The binder covered a largely helical surface of a RidA family protein from an unclassified Acidocella. A small nonpolar patch lay between an acidic loop and a stretch rich in arginine and lysine, and an antibody Fv reached across all three. Every structure and outcome described here was computed, so each statement about binding is a prediction and none is a measurement.

Target sequence: MIHKRIRPFNTKDTYPEQRLDNDLCQAVVAGKTIYLRGQVAQDLDTRENVAVGDPSGQAEKVMANITLLLGECGAGLETICKVTVYLTDIRHREPVYRVLGRWMKGVYPVFTGLVVVALARPEWLVEVDIIAELP

Starting Fv: VH: QVQLQQSGADLVRPGASVKLSCTASGFDFTDYYMHWVKQRPEQGLEWIGRIDPFDGGTKYAPKFQDKATLTADTSSNTAYLQLSSLTSEDTAVYYCGRDHKLDSWGQGTTLTVSS VL: DIVMTQSQKLMSTSVGDRVSITCKASQIVSYDLAWYQQKPGQSPKPLIYLASFRHTGVPDRFTGSGSGTDFTLTINNVQSDDLADYFCLQDYNFPYTFGAGTKLELK

Here is the predicted structure of the unmutated complex.
Amino acid sequence: MIHKRIRPFNTKDTYPEQRLDNDLCQAVVAGKTIYLRGQVAQDLDTRENVAVGDPSGQAEKVMANITLLLGECGAGLETICKVTVYLTDIRHREPVYRVLGRWMKGVYPVFTGLVVVALARPEWLVEVDIIAELP
Amino acid sequence: QVQLQQSGADLVRPGASVKLSCTASGFDFTDYYMHWVKQRPEQGLEWIGRIDPFDGGTKYAPKFQDKATLTADTSSNTAYLQLSSLTSEDTAVYYCGRDHKLDSWGQGTTLTVSS
Amino acid sequence: DIVMTQSQKLMSTSVGDRVSITCKASQIVSYDLAWYQQKPGQSPKPLIYLASFRHTGVPDRFTGSGSGTDFTLTINNVQSDDLADYFCLQDYNFPYTFGAGTKLELK
């Protein structure tokens, strides 16, 4: 393999109600660059949705997933460079950013925050993309 | 230097109420949930609940729902645990702890409920 | 409520040994498992969060492992300073719940 691939899966396993058949993974390490799949409040092992209806609780699960995945890549939160936040409602921005800020205190990543019409499932109120770099 | 300084030991009678305090320093008080934990030798550690000092939002363990009231005063960086209708079962050491994952704990407050 | 079971209440060991302390959840708690150390007369000290991540200042000889329901805190090269009670905590679902603790003593 040209790049290291972390936690490979197929979209038929994650979205059984959607007729998809794509081979994806949770993270790719390309040289020193780490790309994380957009994280939502879904358990990495069981695929259960967590904190449904609770933007702050979903952001907590999102950051736990990011921490676990970066750890599997040999990195920590301090290696994060770029964060993109997708929200379904602008009113969720403040509670979500408070959670992200707490987890990433002292990291100083660049942020882009957007409100979108929908995420891939209606239960998901926040999704976070991460690009990081190994030391 | 994150510090959580708790109020001193207290001796109270059954049926009374008490308000325990936890004063924070060395961090932005409104950025972290504050948790309360009860410890007894035979019952171990029990999570009472948490408060978000930013907006006063609380979560309680069901067994403490009618026993405990959590408040916070952002002007003094102080979290409070109020315990009502005290009984001998409330005799314990009470800790405050900061999120994330209770990464900082106060020194504990010993409460004795005695006739 | 999720019950956290630490089946060993007391473990005796020697300096330099490797010790494994277990914690079992009654339901899946994913990776939402923390470990704490408590010495007599002191408040608990954080060791591990998210099952395997060490808090700042915790020596490398403390390692956490597991996910789902079965978790282990391993202490390599036990030191006399490691005499303490060790508690697990799940923060997957409310109410958060602790294990009853495992006391580590030297023999």

Numbering runs sequentially along each chain and follows no antibody scheme. Binder residues are marked heavy or light, and all others belong to the target.

In the starting model, heavy Asp52 and heavy Phe54 met Arg98, heavy Asp31 paired with Lys105, and heavy Tyr32, heavy Tyr33 and heavy His100 gathered around Arg102. Light Leu50 and light Phe53 covered the patch formed by Ala64, Thr67, Leu68, Gly71 and Trp103, while light Ser30 and light Tyr31 reached the acidic loop at Asp43 and Asp45. This design was the initial reference, meaning the best so far, on which a trial was built and against which it was judged.

Trial 1 changed light leucine 50 to tryptophan and light phenylalanine 53 to alanine, and predicted affinity decreased sharply. The complex could not be modelled reliably, leaving no new contacts to inspect. Both original residues had rested on the nonpolar patch, so crowding at one position and lost coverage at the other were plausible but unconfirmed causes.

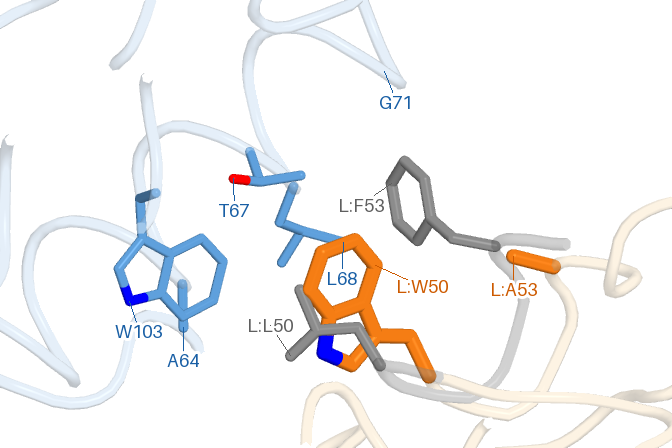
Light leucine 50 to tryptophan and light phenylalanine 53 to alanine near Ala64, Thr67, Leu68 and Trp103, with old side chains gray, new ones orange and target residues blue. Throughout, dashed lines are the polar contacts of just the one model drawn; a bond that most other predictions lack is treated as absent in the text.

In trial 2, light aspartate 32 to glutamate with light leucine 50 to isoleucine decreased predicted affinity. The longer acid reached Lys61, and the isoleucine kept the leucine's contacts while adding Leu68. However, the hydrogen bonds from light Ser30 to Lys61 and light Tyr31 to Arg7 disappeared, as did heavy Tyr32's packing against Arg102. Those losses may have outweighed the gains.

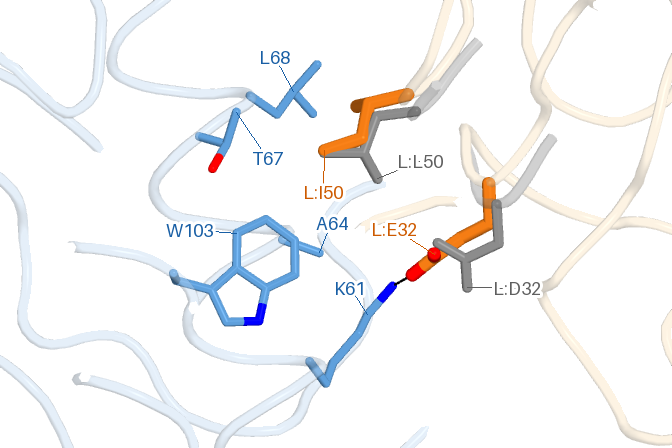
Light leucine 50 to isoleucine and light aspartate 32 to glutamate, with Lys61, Ala64, Thr67, Leu68 and Trp103.

Trial 3 made one substitution, light tyrosine 31 to phenylalanine, and brought a large decrease in predicted affinity. The ring found packing against Leu44, Ala64, Asn65 and Leu68, but without its hydroxyl it lost the hydrogen bonds to Arg7 and Asp45. Nonpolar contact apparently could not replace a polar link at the edge of the acidic loop.

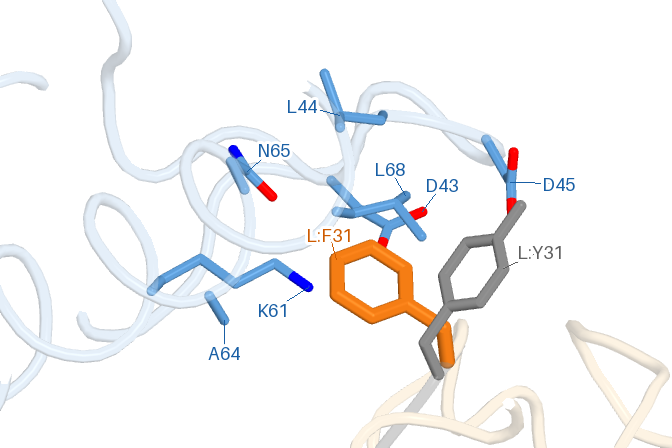
Light tyrosine 31 to phenylalanine among Leu44, Asp45, Ala64, Asn65 and Leu68.

Trial 4 combined heavy phenylalanine 54 to tyrosine with heavy aspartate 99 to proline. Predicted affinity decreased steeply, and no trustworthy binding arrangement emerged. The phenylalanine had lain against Arg98, and the aspartate near the like-charged Glu60. Proline removed that charge but may have distorted the third heavy-chain binding loop, although its effect could not be separated from the tyrosine's.

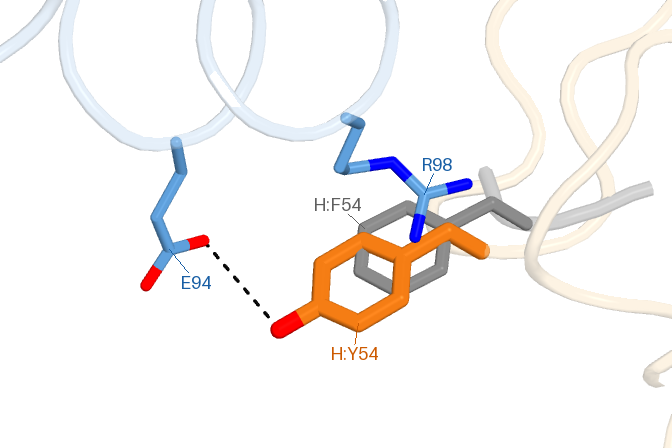
Heavy phenylalanine 54 to tyrosine beside Glu94 and Arg98.

With heavy aspartate 52 to glutamate and light phenylalanine 53 to glutamine in trial 5, predicted affinity decreased. The glutamate only grazed Arg98, where the aspartate had formed a salt bridge. The glutamine kept Thr67 but gave up Leu68 and Gly71, as might be expected when a polar side chain replaces a broad ring. Either change could have contributed.

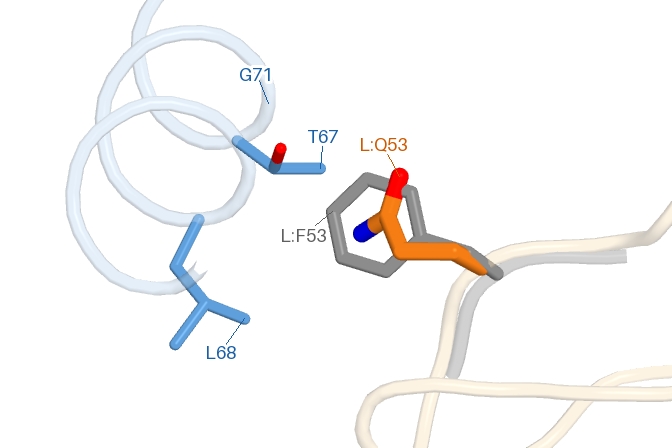
Light phenylalanine 53 to glutamine, shown with Thr67, Leu68 and Gly71.

Trial 6 took heavy tyrosine 32 to isoleucine and heavy tyrosine 33 to arginine, and the pair decreased predicted affinity. The isoleucine stayed against Arg102, while the arginine exchanged that contact for a salt bridge to Asp54. Nearby, heavy Asp31 switched from Lys105 to Arg98, and heavy Asp52 lost its bridge. Light Asp32 also came close to Asp43, so the new attraction may not have paid for the wider rearrangement.

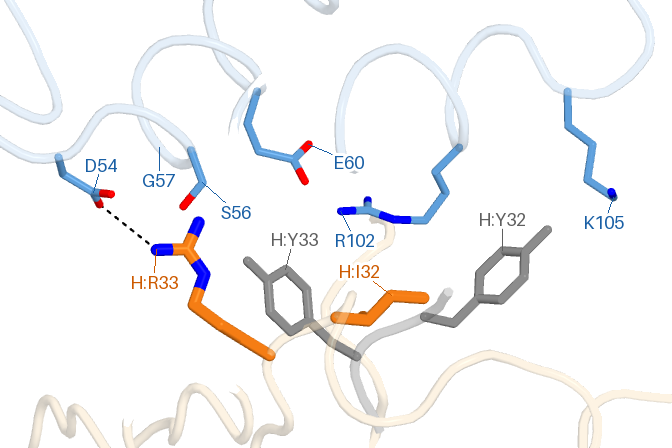
Heavy tyrosine 32 to isoleucine and heavy tyrosine 33 to arginine, with Asp54, Glu60, Arg102 and Lys105.

In trial 7, heavy aspartate 52 to methionine left predicted affinity essentially unchanged. The methionine gave up the bridge to Arg98 and merely brushed Arg102, but heavy Asp31 took over Arg98 and light Asp32 paired with Lys61. The original bridge therefore seemed replaceable. The starting design remained the reference.

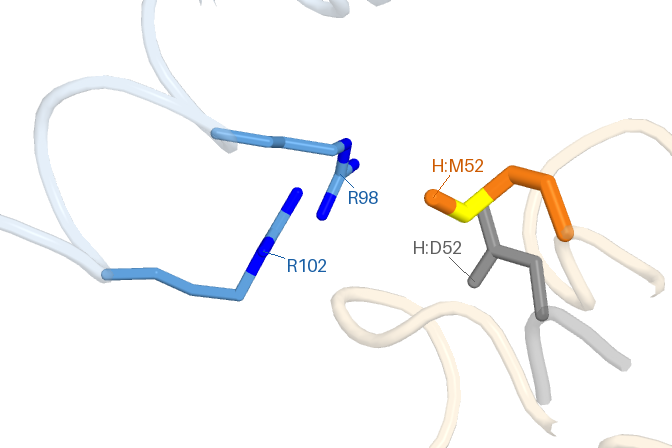
Heavy aspartate 52 to methionine near Arg98 and Arg102.

Trial 8 changed heavy aspartate 99 to glutamate and heavy histidine 100 to glutamine, and predicted affinity increased. The glutamine preserved the histidine's packing against Arg102 and Trp103 and added a hydrogen bond to Arg102, a natural partner for a neutral amide. The glutamate still sat near Glu60. The new bond was the likelier explanation, though neither substitution was tested alone. Both entered the reference.

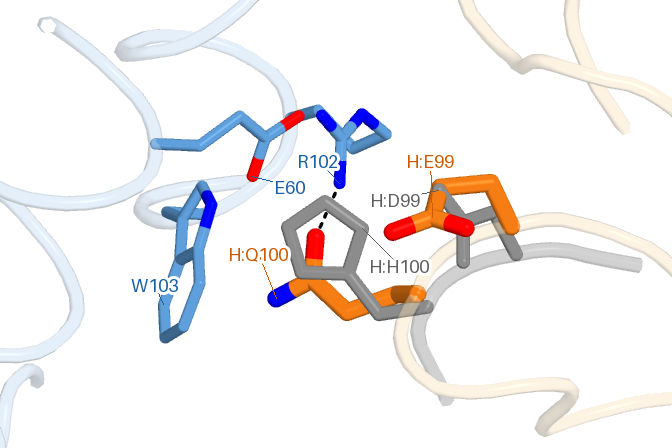
Heavy aspartate 99 to glutamate and heavy histidine 100 to glutamine, with Glu60, Arg102 and Trp103.

Trial 9 paired heavy glutamine 100 to glutamate with light tyrosine 31 to lysine. Predicted affinity decreased. The glutamate lost the contacts with Arg102 and Trp103 and lay against Glu60, acid beside acid. The lysine retained Leu68 but lost the tyrosine's hydrogen bonds and sat near the positive Arg7. Repulsion at either site could have been responsible.

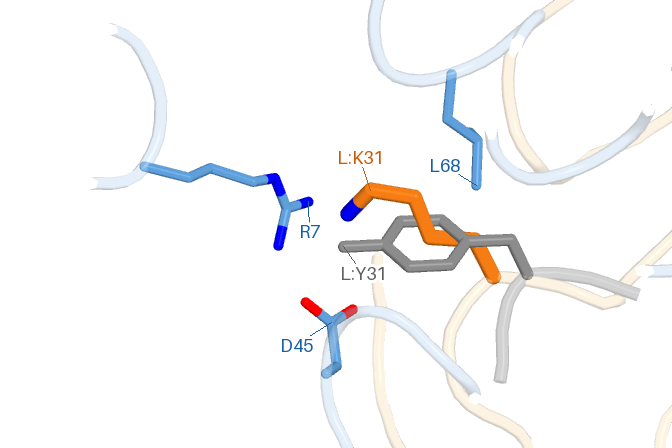
Light tyrosine 31 to lysine beside Arg7, Asp45 and Leu68.

Trial 10 repeated light tyrosine 31 to lysine, now with heavy phenylalanine 54 to tryptophan, and predicted affinity increased. Although still near Arg7, the lysine this time formed a salt bridge with Asp45, and light Asp32 paired with Lys61. The tryptophan kept the contact with Arg98, perhaps offering the arginine a broader aromatic face. Both were carried forward, but the lysine's own contribution remained uncertain, since the outcome differed with its partner.

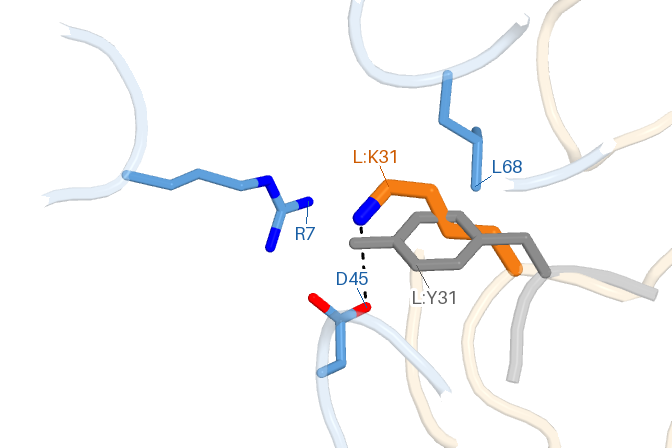
Light tyrosine 31 to lysine, shown with Arg7, Asp45 and Leu68.

Heavy tyrosine 33 to tryptophan, alone in trial 11, increased predicted affinity. The tyrosine had by then settled against Glu60, and the larger indole extended that contact to Ser56 and Gly57, where small residues let a ring approach the helix closely. Heavy Arg50 gained a bridge to Asp54, while heavy Asp31 left Lys105 and replaced heavy Asp52 at Arg98. Broader packing probably helped, and the tryptophan joined the reference.

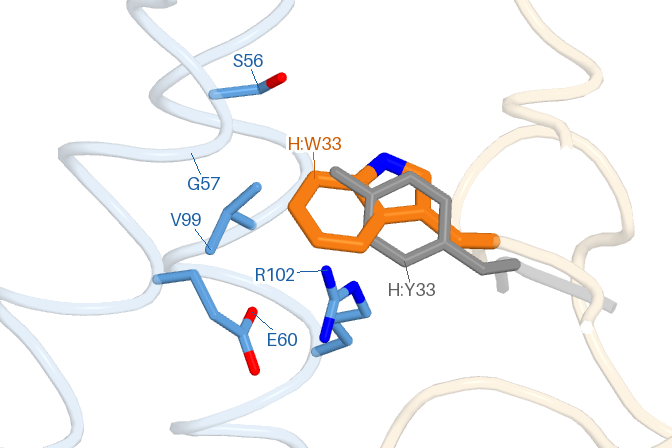
Heavy tyrosine 33 to tryptophan near Ser56, Gly57, Glu60 and Arg102.

In trial 12, light tyrosine 92 to lysine produced a decrease in predicted affinity. The tyrosine had rested against Asp43 and hydrogen-bonded to Thr46 and Glu48, whereas the lysine made only a salt bridge to Glu48. Complementary charge seemed a poor exchange for that fit, and the tyrosine stayed.

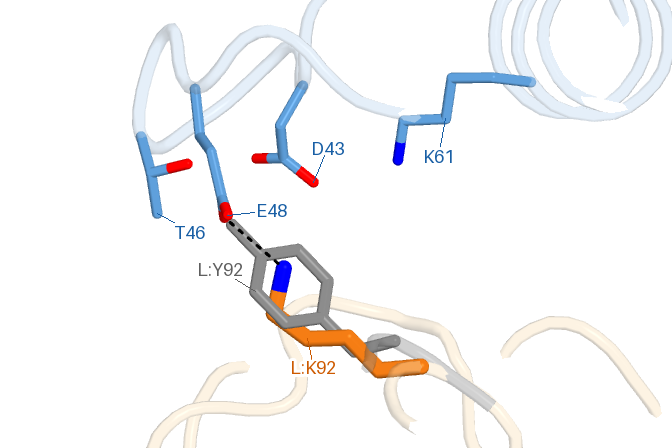
Light tyrosine 92 to lysine, with Asp43, Thr46 and Glu48.

Trial 13 introduced light isoleucine 28 to asparagine and light phenylalanine 53 to leucine, and predicted affinity held about level. The asparagine made fuller contact with Thr46, while the leucine scarcely reached Thr67 and lost Leu68 and Gly71. A gain may have offset a loss, or both may have mattered little. Neither was kept.

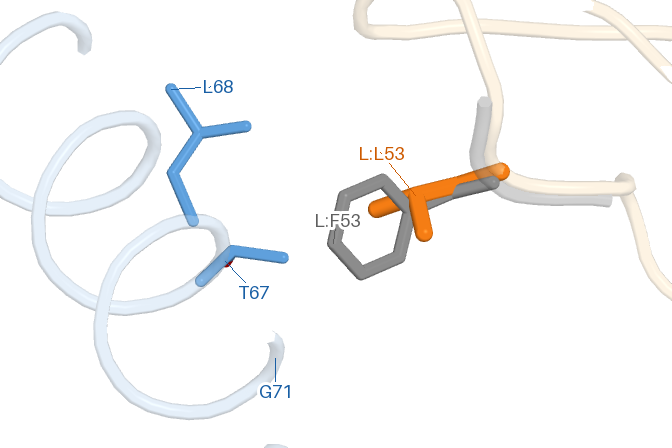
Light phenylalanine 53 to leucine beside Thr67, Leu68 and Gly71.

Trial 14 combined heavy aspartate 31 to tyrosine with light asparagine 93 to lysine. Predicted affinity increased. The tyrosine surrendered the salt bridge to Arg98 but kept the packing there and the backbone hydrogen bond with Arg102. The lysine paired with Glu48 from a position that had made no steady contact, so this time the bridge came without sacrificing light Tyr92. That may explain the gain, though the substitutions were not separated. Both were retained.

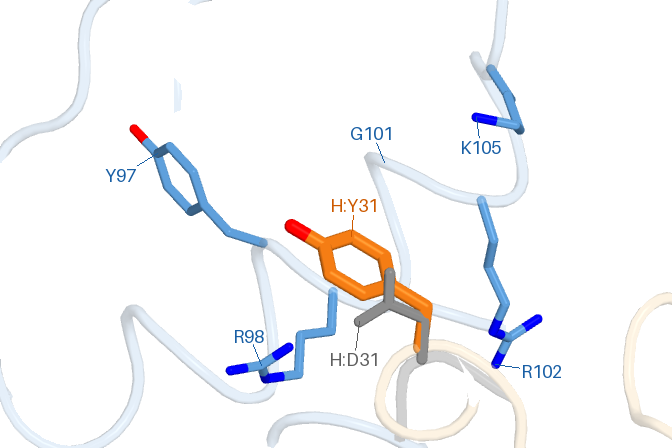
Heavy aspartate 31 to tyrosine near Arg98, Gly101, Arg102 and Lys105.

The design from trial 14 was the best overall, with a large increase in predicted affinity over the start and a confidently modelled interface. It carried heavy Tyr31, heavy Trp33, heavy Trp54, heavy Glu99, heavy Gln100, light Lys31 and light Lys93.

Final Fv: VH: QVQLQQSGADLVRPGASVKLSCTASGFDFTYYWMHWVKQRPEQGLEWIGRIDPWDGGTKYAPKFQDKATLTADTSSNTAYLQLSSLTSEDTAVYYCGREQKLDSWGQGTTLTVSS VL: DIVMTQSQKLMSTSVGDRVSITCKASQIVSKDLAWYQQKPGQSPKPLIYLASFRHTGVPDRFTGSGSGTDFTLTINNVQSDDLADYFCLQDYKFPYTFGAGTKLELK

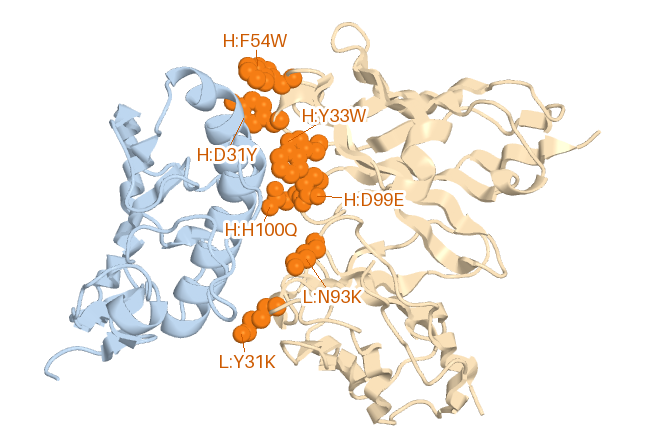
The whole final complex, with the target pale blue, the binder pale orange and side chains that differ from the start as orange spheres.

On the heavy chain, the predictions favored aromatic residues at positions 31 and 54 against Arg98, tryptophan at 33 over Ser56, Gly57 and Glu60, and a neutral hydrogen-bonding residue at 100 beside Arg102 and Trp103. Heavy Arg50 and heavy Lys101 supplied positive partners for Asp54 and Glu60. On the light chain, they favored leucine at 50 and phenylalanine at 53 on the nonpolar patch, a side chain at 31 able to bond with Asp45, tyrosine at 92, and lysine at 93 facing Glu48. Several of these preferences rested on paired substitutions.

The predictions argued most directly against phenylalanine at light 31 and against trading light Tyr92 for lysine. With less certainty, they disfavored tryptophan at light 50 combined with alanine at light 53, proline at heavy 99, and another acid near Glu60 at heavy 100. A new salt bridge was no guarantee of higher predicted affinity, particularly when it displaced existing packing and hydrogen bonds.